# Substitutions in a nanobody against a Bacillales HTH-type transcriptional regulator

The surface covered by this nanobody is mostly helical and rich in acidic side chains, with nonpolar and basic residues among them. It belongs to an HTH-type transcriptional regulator from Bacillales, of which the sequence below may be one domain. Structures and binding effects alike are model predictions, and experiments could disagree with them.

Target: MGSNEESKLEEARQEYIESLSETMEMYGLSPSMGRLYGIMFFHEDPMTLDEMRSRTGMSKTSMSTGVRALSRLKLVHKKWQKGVRKDLYEAEHDQFRSFVEFFAQQWEKEIQINRKALAKTEQNLKRLLEEEDISPETTDRIRKDLEKLKEAKRYYAWLERMVDVFESGKIFDLVSIPEDTE

Starting nanobody: QVQLQESGGGLVQAGGSLRLSCAASGGYDDIRFMGWFRQAPGKEREFVAASRWSTGSTYYADSVRGRFTISRDNAKNTVYLEMNSLKPEDTAVYYCAAIERLFYRRDDEKYYDFWGQGTQVTVSS

Co-folded model of the target and the binder:
């Protein structure tokens, strides 16, 4: 008796679910993970892995991998419920929290990767300056490269300040969340 | 759940040095900061230093800047506080603490989710 109503409800949701999936795909999620997130966005109750699989058609292995990825990004949370043995999951309901978590994480990763590579490159270039028979032309190229690395260090220091602004919540002092208007 | 254990406290003469350690165990994958607070007798607990777990960046209270150095070893899940040029005013119980939550204030104890038991540091004149 609720079959027609459920079909209408699901149809009404599809435009936004597809939009969320495309958005997540832009940020590097697989199409099926984006669709899973979209479906979970509207689902009222926490879901088991089996319920997620049945709604997405994903394999057990793909589902386990995907839920782990969504959880790492803080888009999905593991939930505990008294008397329930199976693991339960639900989407993060606060989109402002999700926004901050996602972008701060991406910038933290960018900083980690590039500071490590920058330090090694700087070491290598300085080692080349110490080699015998290095030409004046090559010396000049190396010194220009070292100046570029100096500028990159400034950028990553600034980017870490952006991470601070997001994770502290100070971003909302600068760009306030709109008030609820009807 | 994260558990924090301090070590390295003790008695030292003014001008001396100590190194504190704080080992983390349990579910520490989501730690954003680990740091140190201290509490002298009859005083409120105050921020000393913190390190961002992901990048190693460091932050200090003005009273300890230049004298204390915080560092971390992610392979050992451990944070260190090297305290140099110690003064009698540094005498306190030192607490290791960690932030997991979003929307924190790094220098405000109410935002720290996990705490160690504390270790006594006494600086004699």
């Amino acid at each position: 008796m609720g079959s027609n109503e459920e079909s209408k409800l699901e149809e009404a949701r599809q435009e936004y679910i597809e939009s969320l999936s495309e958005t997540m795909e832009m940020y590097g999620l697989s199409p099926s993970m984006g669709r899973l997130y979209g479906i979970m966005f509207f689902h009222e109750d926490p879901m088991t892995l089996d319920e997620m699989r049945s709604r997405t058609g994903m394999s057990k292995t793909s589902m386990s991998t995907g839920v782990r990825a969504l959880s790492r990004l803080k888009l999905v949370h593991k939930k505990w419920q008294k008397g329930v043995r199976k693991d339960l999951y639900e989407a993060e309901h606060d989109q402002f929290r999700s926004f901050v978590e996602f972008f701060a994480q991406q910038w933290e990763k960018e900083i980690q990767i590039n500071r490590k590579a920058l330090a090694k490159t700087e070491q290598n270039l300085k080692r080349l300056l110490e080699e015998e028979d290095i030409s004046p032309e090559t010396t000049d190229r190396i010194r220009k490269d070292l100046e570029k690395l100096k500028e990159a260090k400034r950028y990553y220091a600034w980017l870490e300040r952006m991470v601070d602004v997001f994770e502290s919540g100070k971003i909302f002092d600068l760009v306030s969340i709109p008030e609820d208007t009807e | 759940q994260v558990q924090l254990q301090e070590s390295g406290g003790g008695l030292v003469q003014a001008g001396g040095s100590l190194r504190l350690s704080c080992a983390a165990s349990g579910g520490y994958d989501d730690i954003r900061f680990m740091g140190w607070f201290r509490q002298a007798p009859g005083k409120e607990r105050e921020f000393v230093a913190a390190s961002r777990w992901s990048t190693g960046s460091t932050y200090y209270a003005d009273s300890v800047r230049g004298r204390f150095t915080i560092s971390r070893d992610n392979a050992k899940n451990t944070v260190y506080l090297e305290m140099n040029s110690l003064k009698p005013e540094d005498t306190a119980v030192y607490y290791c603490a960690a932030i997991e939550r979003l929307f924190y204030r790094r220098d405000d104890e109410k935002y720290y989710d996990f705490w160690g038991q504390g270790t006594q540091v006494t600086v004699s004149s």

Numbering is sequential along each chain and follows no antibody scheme. All substitutions are in the binder, and each trial is compared with the parent, the best design up to that point.

## Trial 1: p.Phe33Ile

Binder Phe33, in CDR1, only grazes target Asp164. The p.Phe33Ile variant outperforms the parent in predicted binding and replaces it.

Ile33 makes no lasting target contact. Binder Tyr104 gains a backbone-to-backbone hydrogen bond with target Glu167, while binder Ser54 loses a backbone hydrogen bond to target Gln112. The smaller side chain may let neighboring loops settle differently, but the contacts offer no clear explanation.

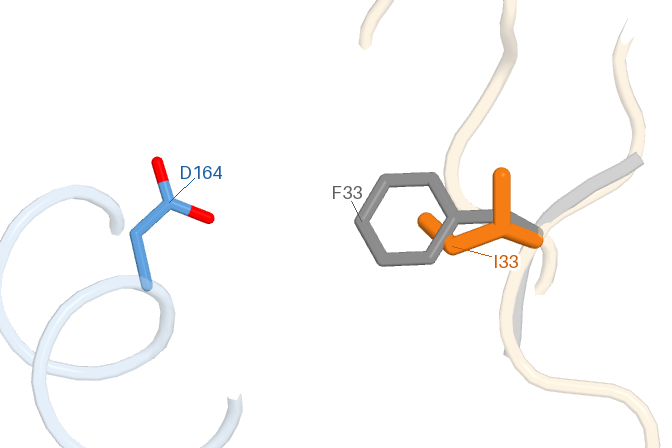
The p.Phe33Ile site with target Asp164, showing the old side chain in gray, the new one in orange and the target in blue. In every panel, a dashed line is a polar contact in that particular model; some don't hold up in repeat predictions, and the text doesn't count them.

## Trial 2: p.Arg106Val

Binder Arg106, in CDR3, forms a salt bridge with target Asp164. With p.Arg106Val, predicted binding suffers, and the parent stays.

Val106 has no stable target contact. Binder Tyr59 gains a hydrogen bond to Asp164, but binder Arg52, Ser57 and Tyr104 lose polar links to target Glu160, Arg115 and Glu167, respectively. A short, neutral side chain probably cannot replace a cation reaching toward this acidic helix.

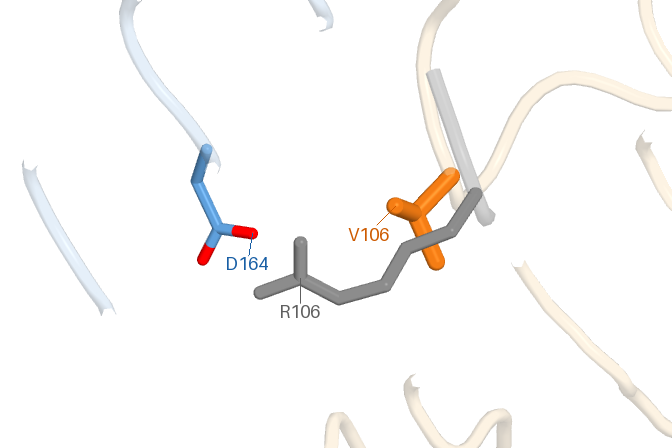
The p.Arg106Val site with target Asp164.

## Trial 3: p.Arg52Thr and p.Ser57Glu

In CDR2, binder Arg52 forms salt bridges with target Glu108, Glu160, Asp164 and Glu167, and binder Ser57 hydrogen-bonds to target Arg115 and Glu160. The variant is dropped, as it is predicted to bind far worse.

No reliable pose emerges. Removing a cation and adding an anion beside clustered carboxylates plausibly causes repulsion, although the two effects cannot be separated.

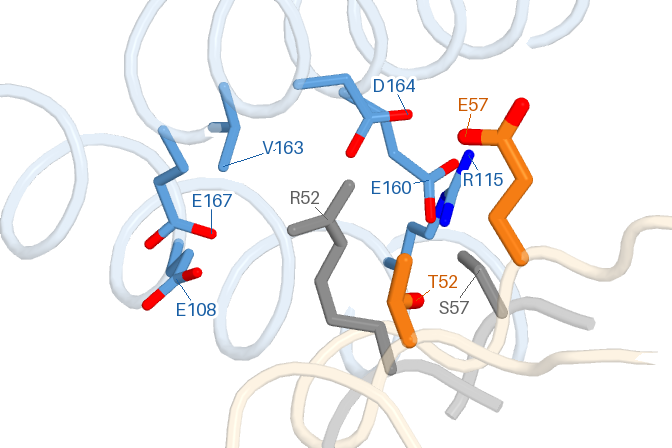
The p.Arg52Thr and p.Ser57Glu sites with target Glu108, Arg115, Glu160, Asp164 and Glu167.

## Trial 4: p.Phe103Asn

Binder Phe103, in CDR3, rests against target Val100, Ser168, Gly169 and Phe172, and its backbone hydrogen-bonds to that of target Glu167. The p.Phe103Asn variant's predicted binding falls far below the parent's, so it is discarded.

The model cannot place it with confidence. A small polar amide probably fails to cover the largely nonpolar patch occupied by the ring.

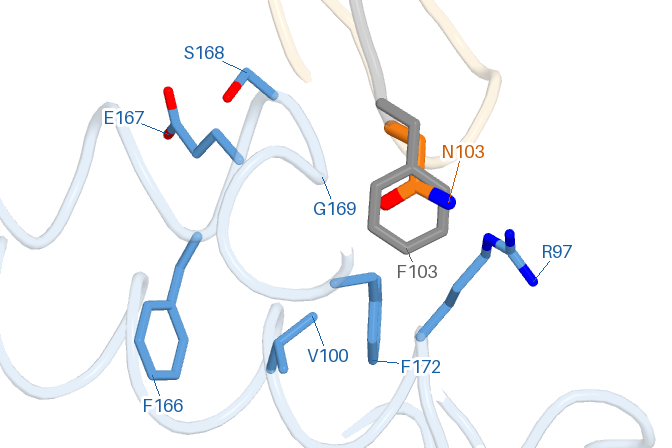
The p.Phe103Asn site with target Val100, Glu167, Ser168, Gly169 and Phe172.

## Trial 5: p.Leu102Lys

Binder Leu102, in CDR3, lies against target Arg97, Val100, Glu101 and Glu167. With p.Leu102Lys, predicted binding suffers severely, and the parent is retained.

The binding mode is unresolved. Despite the nearby glutamates, this site appears to favor nonpolar packing, and lysine may also bring its charge too close to Arg97.

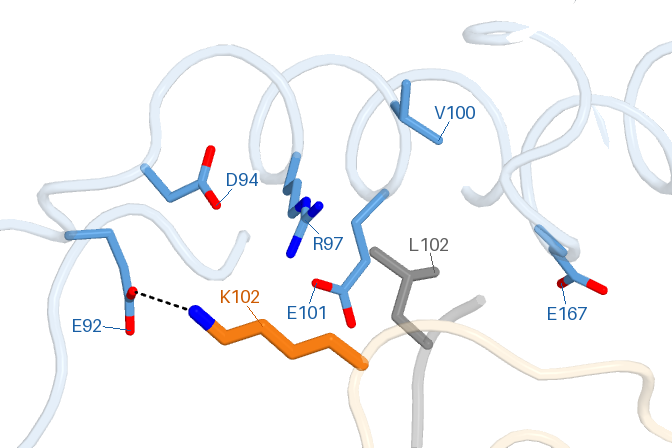
The p.Leu102Lys site with target Arg97, Val100, Glu101 and Glu167.

## Trial 6: p.Arg52His

This substitution changes only binder Arg52, which bridges target Glu108, Glu160, Asp164 and Glu167. The variant is set aside, with weaker predicted binding.

His52 hydrogen-bonds to Glu108 and Glu167 and packs against target Glu108 and Val163, but forms no salt bridges. Binder Thr55, Ser57 and Tyr104 also lose hydrogen bonds. Shorter and mostly uncharged, histidine likely compensates the acidic cluster less well than arginine.

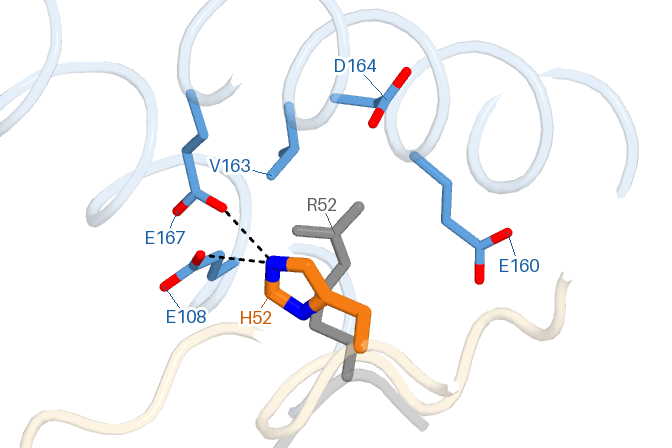
The p.Arg52His site with target Glu108, Glu160, Val163, Asp164 and Glu167.

## Trial 7: p.Leu102Gln and p.Tyr104Asp

Binder Leu102 contacts target Arg97, Val100, Glu101 and Glu167. Its CDR3 neighbor Tyr104 packs against Glu167 and hydrogen-bonds to it, including backbone to backbone. The variant greatly underperforms the parent in predicted binding and is not kept.

It has no dependable pose. Glutamine makes a packing position polar, and aspartate puts negative charge near Glu167; either could be responsible.

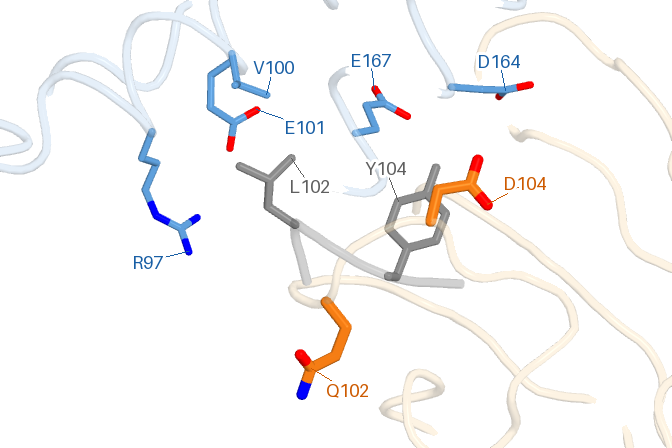
The p.Leu102Gln and p.Tyr104Asp variant laid onto the parent's pose, with target Arg97, Val100, Glu101, Asp164 and Glu167.

## Trial 8: p.Tyr104Leu

Here binder Tyr104, with its packing and hydrogen bonds at target Glu167, is replaced alone. With p.Tyr104Leu, predicted binding declines sharply, and the parent stands.

No convincing complex is obtained. Leucine lacks both the ring and the hydroxyl, suggesting that hydrophobic bulk is insufficient here.

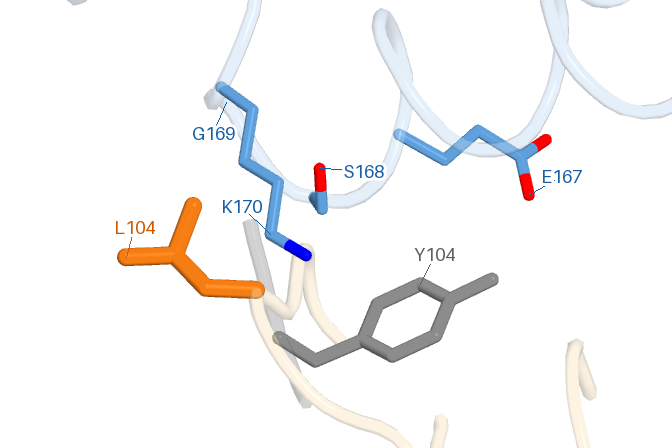
The p.Tyr104Leu variant laid onto the parent's pose, with target Glu167, Ser168, Gly169 and Lys170.

## Trial 9: p.Tyr59Phe and p.Leu102Tyr

Binder Tyr59, in CDR2, lightly brushes target Glu160 and Asp164, while binder Leu102 sits against target Arg97, Val100, Glu101 and Glu167. The variant is dropped because its expected binding is much poorer.

Its placement is uncertain. Tyrosine may be too bulky at position 102, though the hydroxyl lost at position 59 could also matter.

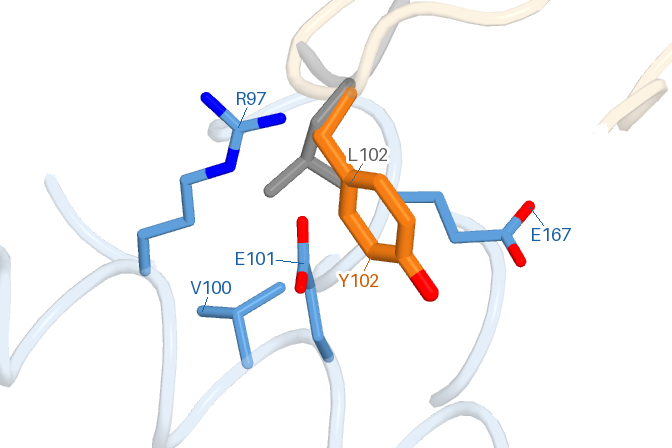
The p.Leu102Tyr site with target Arg97, Val100, Glu101 and Glu167.

## Trial 10: p.Leu102Tyr and p.Arg106Lys

The same replacement of binder Leu102, beside target Val100, now accompanies a change to binder Arg106, the salt-bridge partner of target Asp164. The variant's predicted binding trails the parent's by a wide margin, and it is rejected.

Again the pose is unreliable. Lysine preserves the charge, so the shared Tyr102 is the likelier cause, although it is not tested alone.

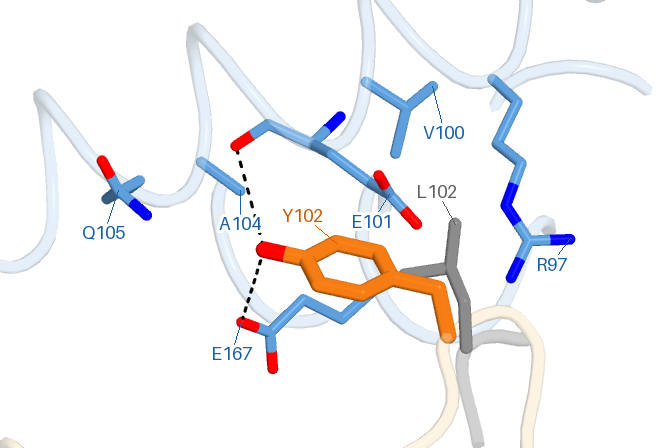
The p.Leu102Tyr site with target Arg97, Val100, Glu101, Ala104, Gln105 and Glu167.

## Trial 11: p.Tyr104His and p.Arg105Leu

Binder Tyr104 engages target Glu167. Binder Arg105, also in CDR3, hydrogen-bonds to the backbone of target Ser168 and packs against target Lys170 despite their like charges. With this pair, predicted binding suffers heavily, and the parent remains.

His104 keeps the packing and backbone bond at Glu167 but loses the other hydrogen bond, and Leu105 contacts only Ser168. Binder Leu102 and Phe103 lose contacts with Glu167, and Phe103 also with Ser168. The loop seems to sit less snugly, through either substitution or both.

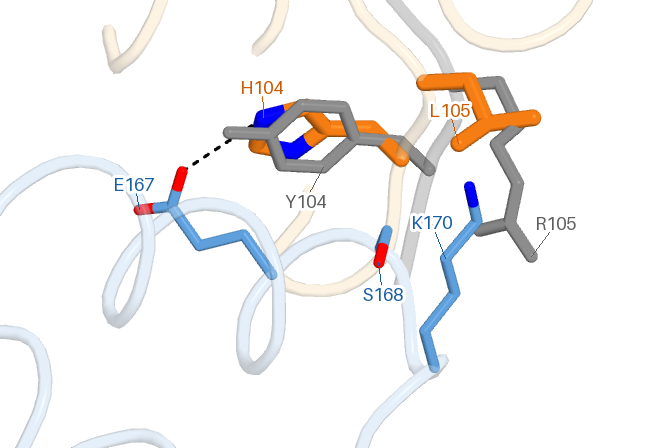
The p.Tyr104His and p.Arg105Leu sites with target Glu167, Ser168 and Lys170.

## Trial 12: p.Arg32Gln and p.Tyr104Phe

Binder Arg32, in CDR1, forms a salt bridge with target Glu101, and binder Tyr104 packs on and hydrogen-bonds to target Glu167. The variant is discarded, with far weaker modelled binding.

The model settles on no trustworthy arrangement. Each substitution removes a group suited to a carboxylate, a positive charge or a hydroxyl, so both may contribute.

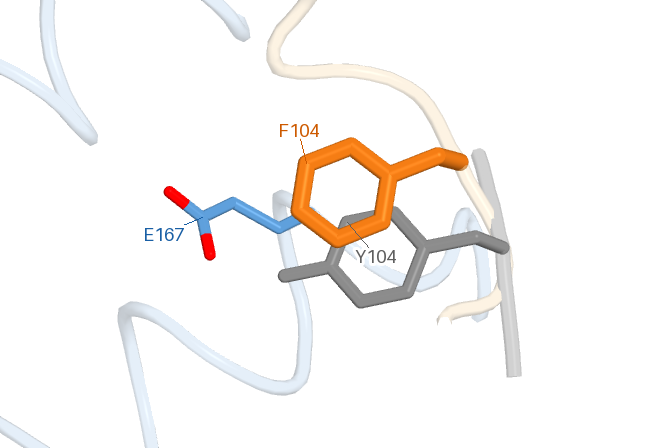
The p.Tyr104Phe site with target Glu167.

## Trial 13: p.Ser54Ala

Binder Ser54, in CDR2, touches and hydrogen-bonds to target Glu108. The p.Ser54Ala variant surpasses the parent in predicted binding and becomes the new parent.

Ala54 keeps only the packing, and binder Arg105 loses its contacts with target Ser168 and Lys170. These losses do not explain the gain. Possibly the serine's hydrogen bond does not repay the cost of shedding water.

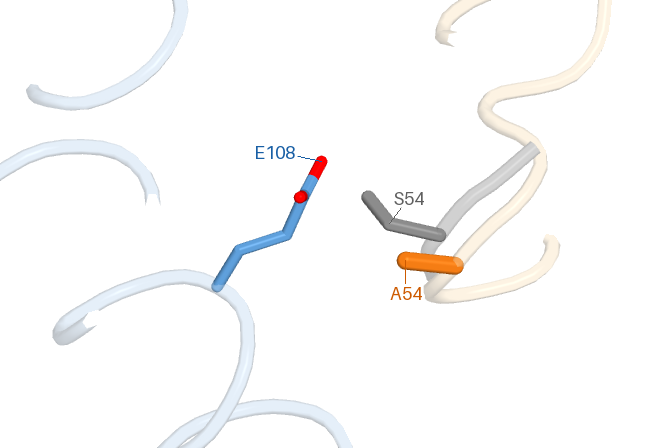
The p.Ser54Ala site with target Glu108.

## Trial 14: p.Ser57Gly and p.Arg106Lys

Binder Ser57 hydrogen-bonds to target Arg115 and Glu160, and binder Arg106 pairs with target Asp164. With these substitutions, predicted binding improves, and both are carried forward.

Gly57 barely reaches Glu160, while Lys106 retains the salt bridge. Binder Arg52 gains packing on target Val163, binder Thr55 trades packing on Glu160 for target Glu108, and binder Tyr59 hydrogen-bonds to Asp164. Glycine may let CDR2 reseat, but neither substitution can be credited alone. Tolerance of Lys106 here adds to the suspicion of Tyr102 in trial 10.

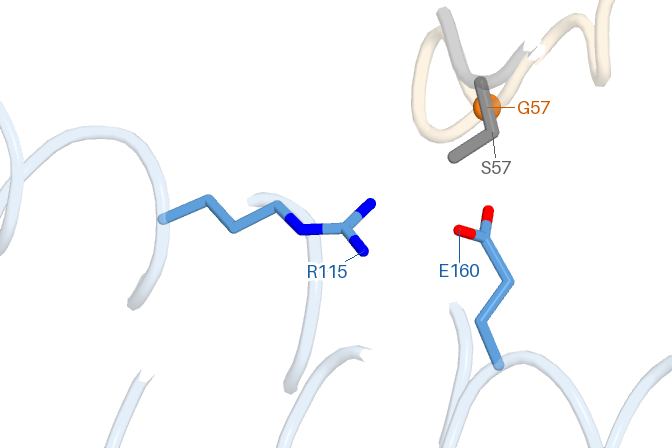
The p.Ser57Gly site with target Arg115 and Glu160.

## Trial 15: p.Arg105Met

In this parent, binder Arg105 again hydrogen-bonds to the target Ser168 backbone and lies against target Lys170. The p.Arg105Met variant brings no clear gain or loss in predicted binding, so the parent stays.

Met105 packs against both residues. Relief of charge repulsion may offset the lost hydrogen bond.

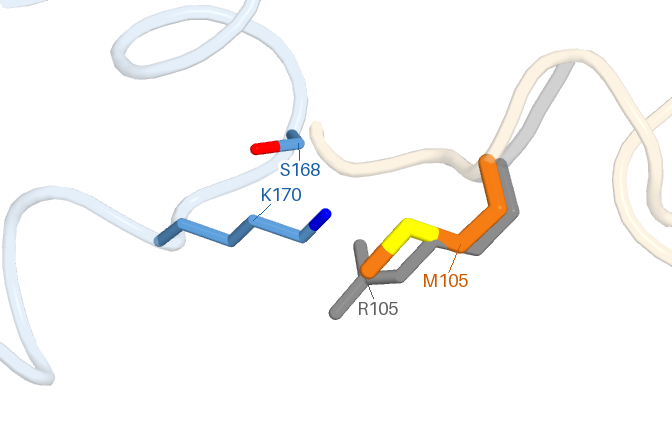
The p.Arg105Met site with target Ser168 and Lys170.

## The resulting design

The best design carries p.Phe33Ile, p.Ser54Ala, p.Ser57Gly and p.Arg106Lys. It is predicted to bind far better than the starting nanobody, with moderate confidence in the modelled interface.

Final nanobody: QVQLQESGGGLVQAGGSLRLSCAASGGYDDIRIMGWFRQAPGKEREFVAASRWATGGTYYADSVRGRFTISRDNAKNTVYLEMNSLKPEDTAVYYCAAIERLFYRKDDEKYYDFWGQGTQVTVSS

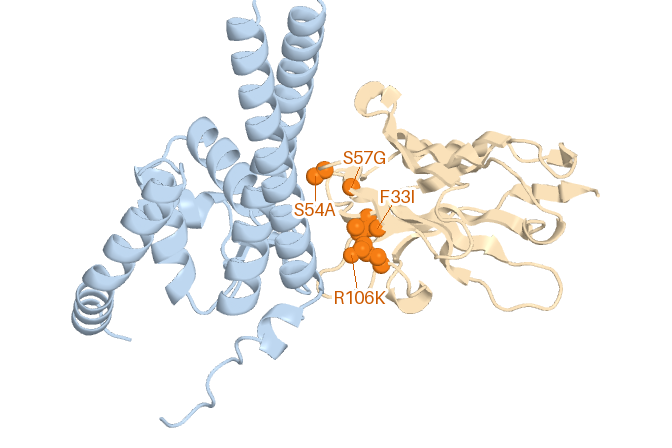
The whole final complex, with the target in pale blue, the binder in pale orange and side chains that differ from the start as orange spheres.

## What the target wants from a binder

The predictions favor cations facing the acidic helices: arginine at binder position 52, among target Glu108, Asp164 and Glu167, and lysine or arginine at binder position 106, opposite Asp164. Binder Arg32 bridges target Glu101 and Glu167, though its value is not isolated. Binder Asp30 pairs with target Lys74 but is never varied.

In CDR3, the predictions favor binder Leu102 against target Val100, binder Phe103 on the patch around target Phe172, and binder Tyr104 with its ring and hydroxyl at Glu167. Every variant altering these residues fares far worse, although several carry a second substitution. Binder position 105 accepts arginine or methionine.

Smaller side chains are favored at binder positions 33 and 54, and glycine at 57 in combination with Lys106. The changes to avoid are loss of positive charge at 52 or 106, polar replacements at 102 or 103, and leucine at 104. Evidence from paired substitutions also argues against tyrosine at 102 and new acidic side chains near the target's carboxylates.